Walking through a minibinder design against S-adenosylmethionine decarboxylase proenzyme

The surface this binder covers is mostly the face of a β-sheet, with loops at its edges. Hydrophobic and aromatic side chains give it greasy patches, while histidines, acidic residues and an arginine add polar and charged spots. The target is the S-adenosylmethionine decarboxylase proenzyme from Myxococcota, possibly a single domain of it. Enzymes of this family supply a building block for making polyamines. Structures and outcomes alike are computed, and no experiment has confirmed them.

Target sequence: MVGTRGRHLVVEYHGCKSTHLDDQAFIRELLCEAAEAAGATVLAVHVHGFEPQGVAGVAVLAESHLSIHTWPEVGYVAADLYTCGDCVPQRAHDVLVAALQAQRCEVMELARGVPGGERSLGLVRLHTENLEPPRVFSRPVAVSEVASADQPEAADARADEAASSASRSRS

Starting binder sequence: MSASEKYRKIILERGFEPLSAFKLNYLFMLEFVEGIPVSDEELEKLVKIEDVEEAHKFMQEIEEKGKSQ

Here is the predicted structure of the unmutated complex.
Amino acid sequence: MVGTRGRHLVVEYHGCKSTHLDDQAFIRELLCEAAEAAGATVLAVHVHGFEPQGVAGVAVLAESHLSIHTWPEVGYVAADLYTCGDCVPQRAHDVLVAALQAQRCEVMELARGVPGGERSLGLVRLHTENLEPPRVFSRPVAVSEVASADQPEAADARADEAASSASRSRS
Amino acid sequence: MSASEKYRKIILERGFEPLSAFKLNYLFMLEFVEGIPVSDEELEKLVKIEDVEEAHKFMQEIEEKGKSQ
């Protein structure tokens, strides 16, 4: 064991766009992928479906766990990413961000098993991650805002079907 | 209905709080991995705890009682 015994992230994922949040097989595989990314060995995986929807799951690791709970109806996921000393739970978090298509995360980082301390668990850091990329659509900007032509506004080459130029009643 | 199921509904109705994920994960571990039941009274007390260390200690006490039975 290392001096801190483990690293622990408790994460809220907001605005998740994945359509698989009620899919137990998806959640099971996601837990395995997240654990592998963190460098952990999965001993067992438990998943459970709720009525009317929602999935909980936990991957049991050698001396730790990863867990996930989903609310498909609001696009929210809560995860608890507890790993042993050589593992990197940030990498599990990165896998979850991508697979869940999260738009914003709230991350609470905890230290576990503090040596010689009077506490078994301590808060290290609390922060928010905003994951939406800015969308800038290239279009002429009328008026006053003339500073440069590379300013902001391409409509939509990536996610949008019909941003550009030819034809729509867009504002 | 398990305490996990009840707490999921509380979260949906009242919104997420800083400890929601931590508490729910531990409840799920107790009920579905370890097979330790959590009473309605214990859930009500847990929901009100706002300090992470206090919540952890309370859930450890439930776990210890369940393992000794």

The starting binder is a small helical protein of 69 residues. In its modelled pose, helix 1 lies near the target's F50 and W71, where binder residue R8 packs and its side chain hydrogen-bonds to the backbone of T70. Binder residues I11 and L12 also pack against W71. Helix 2 supplies much of the greasy contact: F22 meets the target's H8, V10 and L121, F28 reaches H48, A56 and V58, and V33 sits on H46 and V58. The loop before helix 2 places F16 against W71 and Y76. On helix 4, E53 forms a salt bridge with the target's R119, and H56 packs on L121.

Each round changes the template, meaning the best design so far, and compares the result with it.

Round 1. With R8F, the predicted association of this binder with the target seems to deteriorate sharply. In the template, helix 1's R8 packs on the target's F50 and W71 and bonds to the T70 backbone. The model does not place F8 confidently, so its new contacts cannot be read. Phenylalanine could still stack on aromatics, but it gives up arginine's charge and side-chain hydrogen bonding, which may be the cost. The template stays as it was.

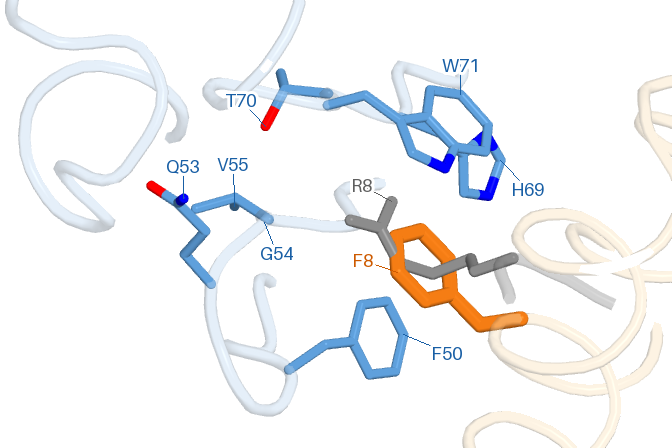
Close-up of R8F, with the old side chain gray, the new one orange and target residues including F50, T70 and W71 blue. Only one of the repeated predictions is pictured each time, with dashes for its possible hydrogen bonds; some don't hold up in repeat predictions, and the text doesn't count them.

Round 2. Judged against the template, F16P confers much improved predicted binding to the target. Loop residue F16 touches W71 and Y76; P16 keeps only Y76. Elsewhere, the binder's I11 gains Y76, L12 gains V74 and F22 gains L110, while E53 loses its salt bridge with R119. Proline's rigidity may suit this loop and help the neighboring residues settle. F16P is carried forward.

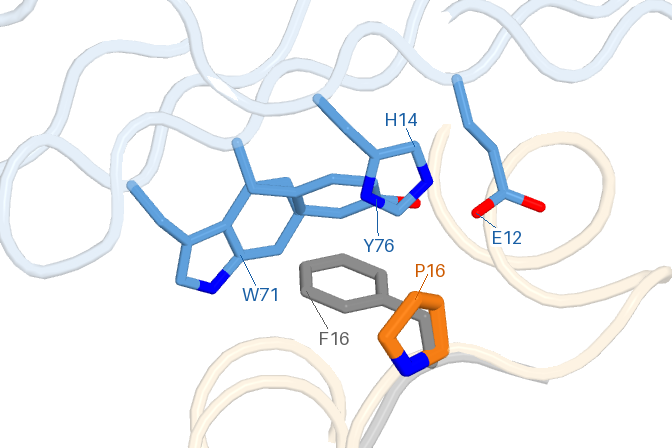
Close-up of F16P, with the target's E12, H14, W71 and Y76.

Round 3. Carrying P18L+P37K+F58Y, the binder is, in relation to the template, improved in predicted binding. P18, at the start of helix 2, only grazes the target's E12 and M108, whereas L18 packs on L126. Position 37, in a loop, and position 58, on helix 4, have no steady target contact before or after. R8 also gains a hydrogen bond to H69. Leucine's larger greasy side chain may help, but the three mutations arrive together and cannot be credited separately. All three enter the template.

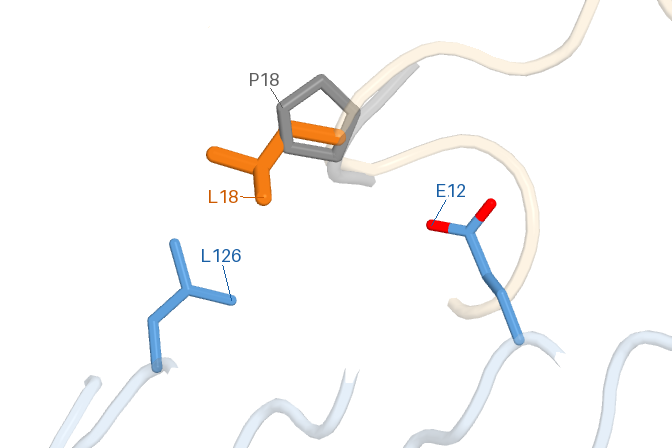
Close-up of P18L, with the target's E12 and L126.

Round 4. With L18P+A55V+M59L, the predicted association seems to deteriorate sharply. Position 18 returns to proline, swapping its packing on L126 for a marginal touch on E12 and M108. Helix 4 positions 55 and 59 make no steady target contact in either version. R8 trades its bond to H69 for one to the backbone of Q53, and N25 picks up a bond to H69. Losing leucine's greasy contact may contribute, though the mixture does not isolate it. The template is kept.

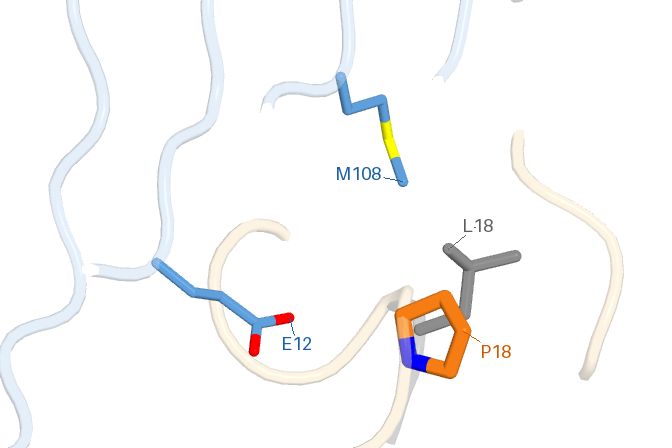
Close-up of L18P, with the old binder laid onto the new pose and the target's E12 and M108.

Round 5. Judged against the template, E53R confers diminished predicted binding to the target. By now E53, on helix 4, merely brushes L121. R53 gains a side-chain hydrogen bond to the L121 backbone, so the contact list alone does not explain the loss. One possibility is that a positive charge is unwelcome near the target's own R119. The mutation is dropped.

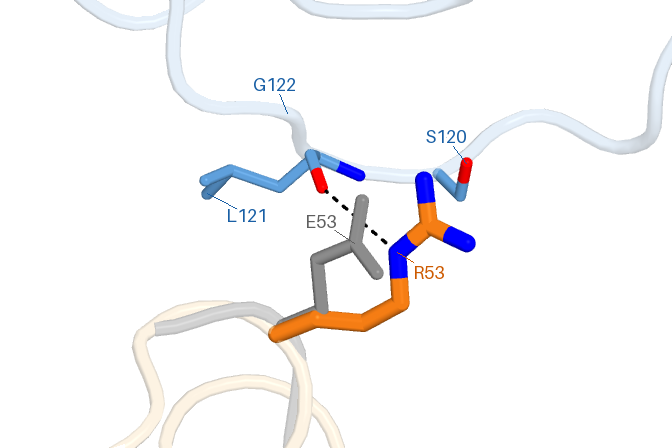
Close-up of E53R, with the target's S120, L121 and G122.

Round 6. Carrying H56I, the binder is, in relation to the template, severely impaired in predicted binding. Both H56 and I56, on helix 4, pack on the target's L121, so the local contact survives. Farther away, R8 loses its bond to H69 and F22 its packing on L121, while N25 gains a bond to H69. Isoleucine lacks histidine's polarity, which may matter here, but the contacts give only a partial account. The template is unchanged.

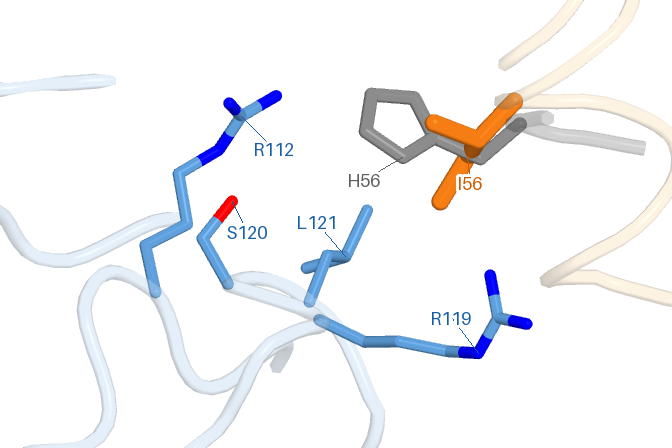
Close-up of H56I, with the target's R112, R119, S120 and L121.

Round 7. With A21K, the predicted association seems to deteriorate sharply. A21, on helix 2, packs its small side chain on the target's A78. K21 is not placed with confidence, so no replacement contact can be described. A long, charged side chain probably suits this small, nonpolar contact poorly. The template remains in place.

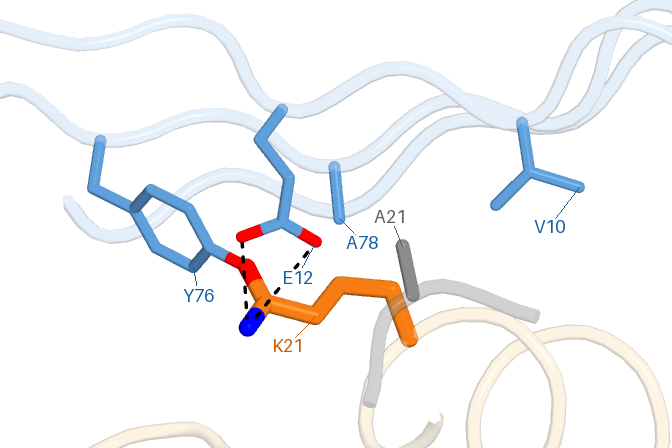
Close-up of A21K, with the target's V10, E12, Y76 and A78.

Round 8. Judged against the template, R8M+V52A+H56Y confers greatly diminished predicted binding to the target. R8 now packs on F50, H69 and W71; its side chain bonds to H69 and the T70 backbone, and its own backbone bonds to W71. On helix 4, V52 packs on L110 and L123, and H56 on L121. None of the three replacements has a confident placement. Methionine cannot replace arginine's charge, but the combined loss cannot be divided among the mutations. None is kept.

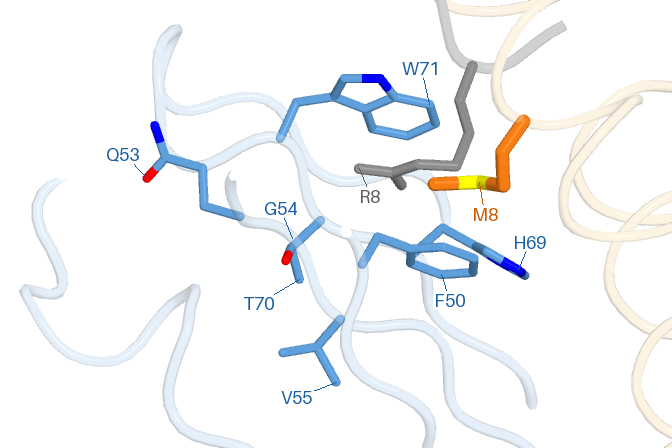
Close-up of R8M, with the target's F50, H69, T70 and W71 among the residues drawn.

Round 9. Carrying E17S, the binder is, in relation to the template, improved in predicted binding. E17, in the loop before helix 2, makes slight contact with the target's E12; S17 forms a hydrogen bond to E12 through its backbone. Next door, L18 gains packing on V10, E12 and E106 but gives up L126, and L19 loses M108. Removing a negative charge that faces another may ease repulsion. E17S joins the template.

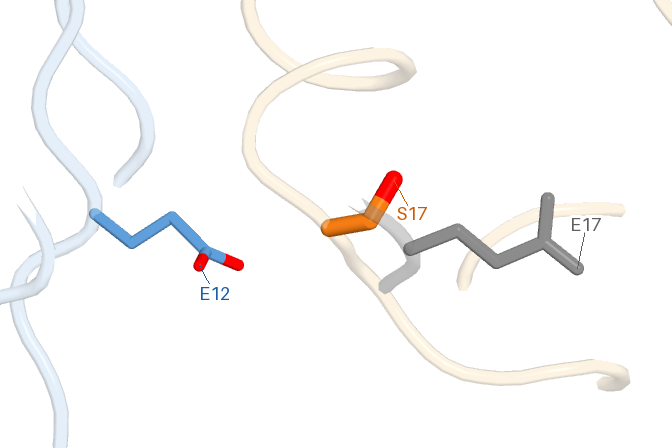
Close-up of E17S, with the target's E12.

Round 10. With L18F, the predicted association seems to deteriorate. L18 now packs on V10, V11, E12, E106, V107 and M108. F18 keeps M108, gains L126 and bonds to E12 through its backbone, but loses the rest of that packing. On helix 4, V52 loses M108, H56 its bond to R112 and E64 its salt bridge with R119. The bulkier aromatic ring may not fit where leucine does. L18 stays.

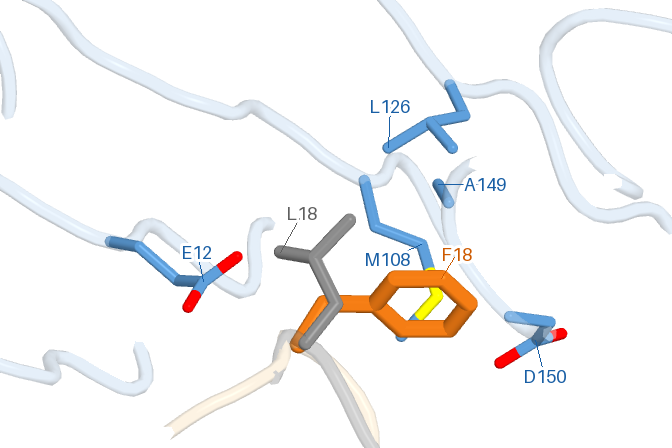
Close-up of L18F, with the old binder laid onto the new pose and the target's E12, M108 and L126 among the residues drawn.

Round 11. Judged against the template, L18N confers essentially no change in predicted binding to the target. N18 gives up leucine's packing on V10, V11, E12 and V107, but still packs on E106 and M108. Its side chain bonds to the backbones of V10 and E106, and its own backbone bonds to E12. V52 loses M108. The new polar contacts may offset the lost greasy ones. Leucine remains in the template.

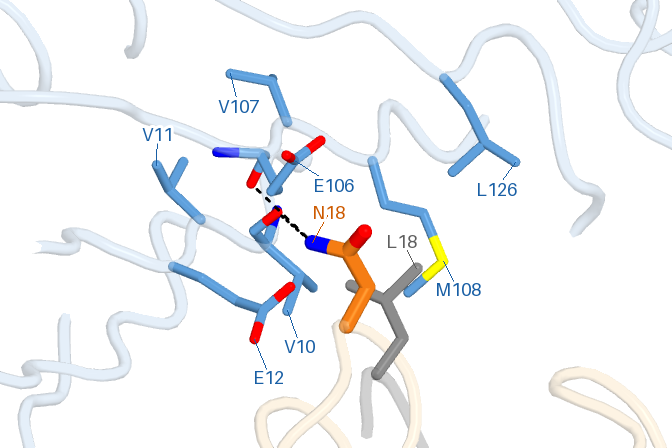
Close-up of L18N, with the target's V10, E12, E106 and M108 among the residues drawn.

Round 12. Carrying S17T, the binder is, in relation to the template, about unchanged in predicted binding. S17's backbone bond to E12 disappears, leaving T17 with only light contact to E12 and Y76. Both side chains are small and uncharged, which may matter more here than that one hydrogen bond. S17 is retained.

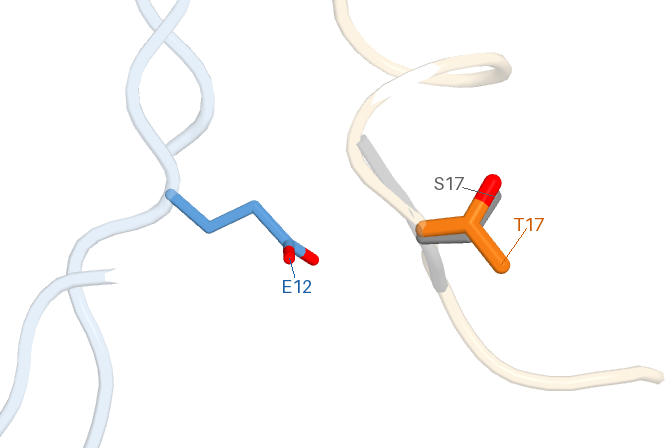
Close-up of S17T, with the target's E12.

Round 13. With A21P, the predicted association seems to deteriorate sharply. P21 still packs on A78 and adds V10 and E12. P16 gains E12, L18 gains L126 and L19 gains M108, but R8 loses its bond to H69, S17 its backbone bond to E12 and L18 its packing on V10. Extra contacts do not rescue the design; proline may disturb helix 2 at this position. A21 stays.

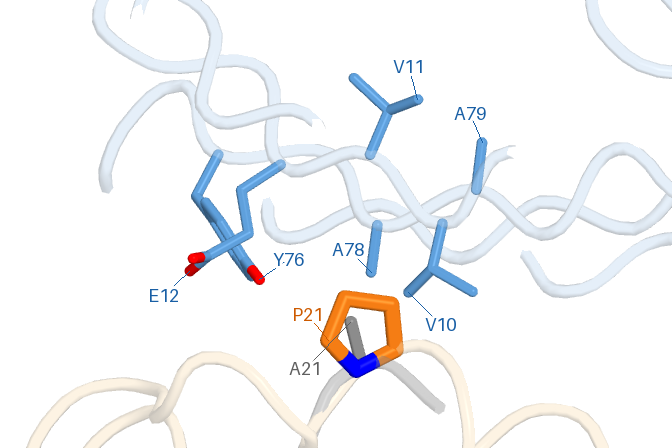
Close-up of A21P, with the target's V10, E12, Y76 and A78 among the residues drawn.

Round 14. Judged against the template, L18F+A21I+L24K confers greatly diminished predicted binding to the target. All three positions lie on helix 2: L18 packs across V10 to M108, A21 on A78, and L24 on H69 and W71. None of the new side chains is confidently placed. Lysine would swap a greasy side chain for a charged one beside W71, a plausible cost, but the shares of the three cannot be separated. The template stands.

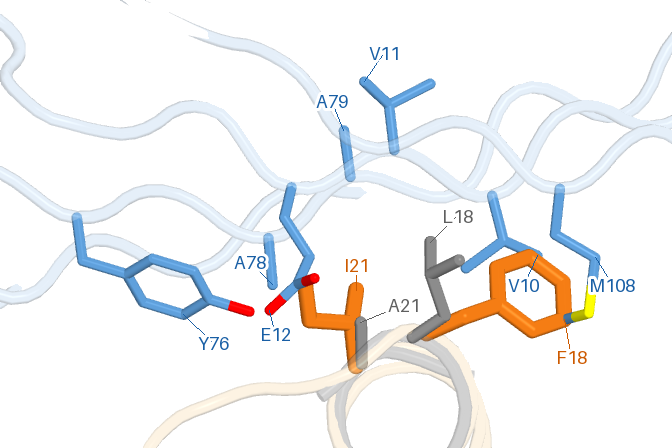
Close-up of L18F and A21I, with the variant laid onto the earlier design's pose and the target's V10, E12, A78 and M108 among the residues drawn.

Round 15. Carrying E53N, the binder is, in relation to the template, about unchanged in predicted binding. E53 barely meets L121, whereas N53 packs on S120 and bonds through its side chain to the L121 backbone. H56 gains a bond to the R119 backbone, and V52 loses M108. Asparagine adds no positive charge near R119, which may be why this position tolerates it. E53 remains.

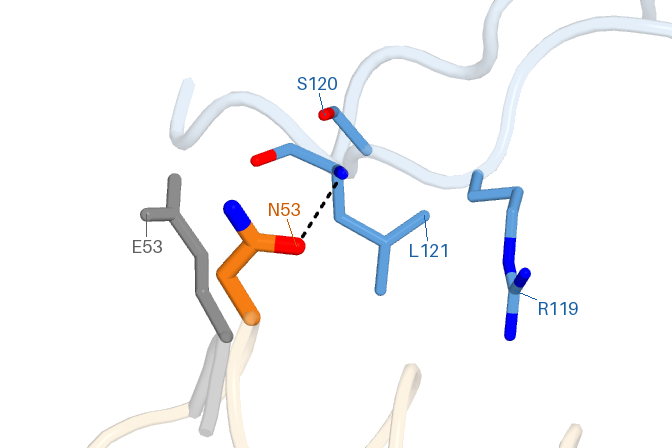
Close-up of E53N, with the target's R119, S120 and L121.

Round 16. With R8E, the predicted association seems to deteriorate sharply. E8 still packs on F50, H69 and W71 and keeps its backbone bond to W71, but the side-chain bonds to H69 and the T70 backbone vanish. K9 gains a bond to the backbone of the target's E51, while H56 loses R112. Reversing the charge probably costs the polar half of arginine's role. R8 is kept.

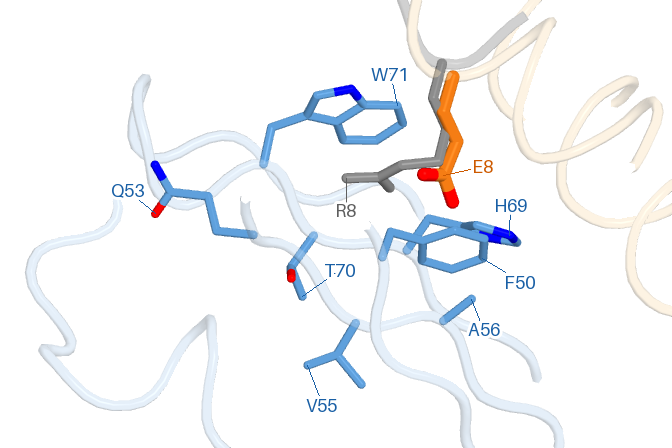
Close-up of R8E, with the target's F50, H69, T70 and W71 among the residues drawn.

Round 17. Judged against the template, R8K+L18I+F32P confers greatly diminished predicted binding to the target. K8 keeps F50, W71 and the T70 backbone bond but loses H69. I18 retains most of leucine's packing, adding L126 and a backbone bond to E12. On helix 2, F32 packs on H48, while P32 has no steady contact. L12 loses E73, A21 loses A78 and N25 loses its packing on S67; F22 gains M108 and N25 a bond to H69. Proline within helix 2 may be disruptive, but the mixture cannot settle which mutation matters most. The template is unchanged.

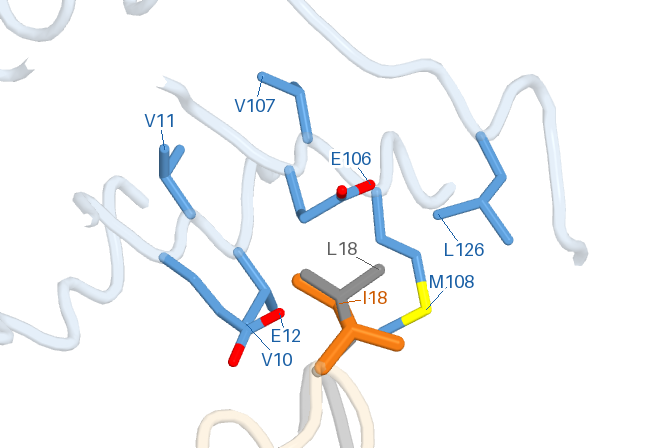
Close-up of L18I, with the target's V10, E12, E106, M108 and L126 among the residues drawn.

The overall best is therefore the design from round 9, carrying F16P, P18L, P37K, F58Y and E17S. Its predicted binding is much better than that of the starting binder, and its modelled interface is confident.

Final binder sequence: MSASEKYRKIILERGPSLLSAFKLNYLFMLEFVEGIKVSDEELEKLVKIEDVEEAHKYMQEIEEKGKSQ

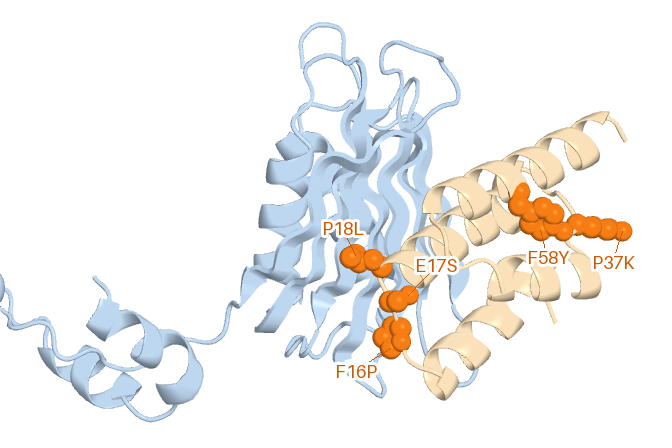
The whole final complex, with the target pale blue, the binder pale orange and the side chains that differ from the start shown as orange spheres.

What this target wants from a binder

The predictions favor arginine at position 8, where one side chain can pack beside the target's F50 and W71 and also bond to H69 and the T70 backbone. Phenylalanine and glutamate each fare far worse alone; methionine and lysine appear only in losing mixtures, so their own effects stay open.

Before helix 2, they favor proline over phenylalanine at 16 and a small, uncharged residue at 17, facing the target's E12. Glutamate at 17 is less favored, while serine and threonine score about alike. At 18, leucine's greasy packing and asparagine's polar bonding look interchangeable, but phenylalanine is worse. Proline and isoleucine there were tried only alongside other changes.

Position 21 favors small alanine against A78: avoid lysine and proline, and treat isoleucine with caution, since it was seen only in a mixture. The rest of helix 2 offers greasy side chains, with L24 near W71, F28 and V33 on V58, and F32 on H48. Keeping them is sensible, though no single-mutation round tests them.

On helix 4, keep histidine at 56 rather than isoleucine; tyrosine was not isolated. At 53, glutamate or asparagine is favored over arginine, in keeping with the target's nearby R119. More broadly, a longer contact list does not guarantee a better predicted binder: what counts is side chains whose size, charge and polarity suit their neighbors.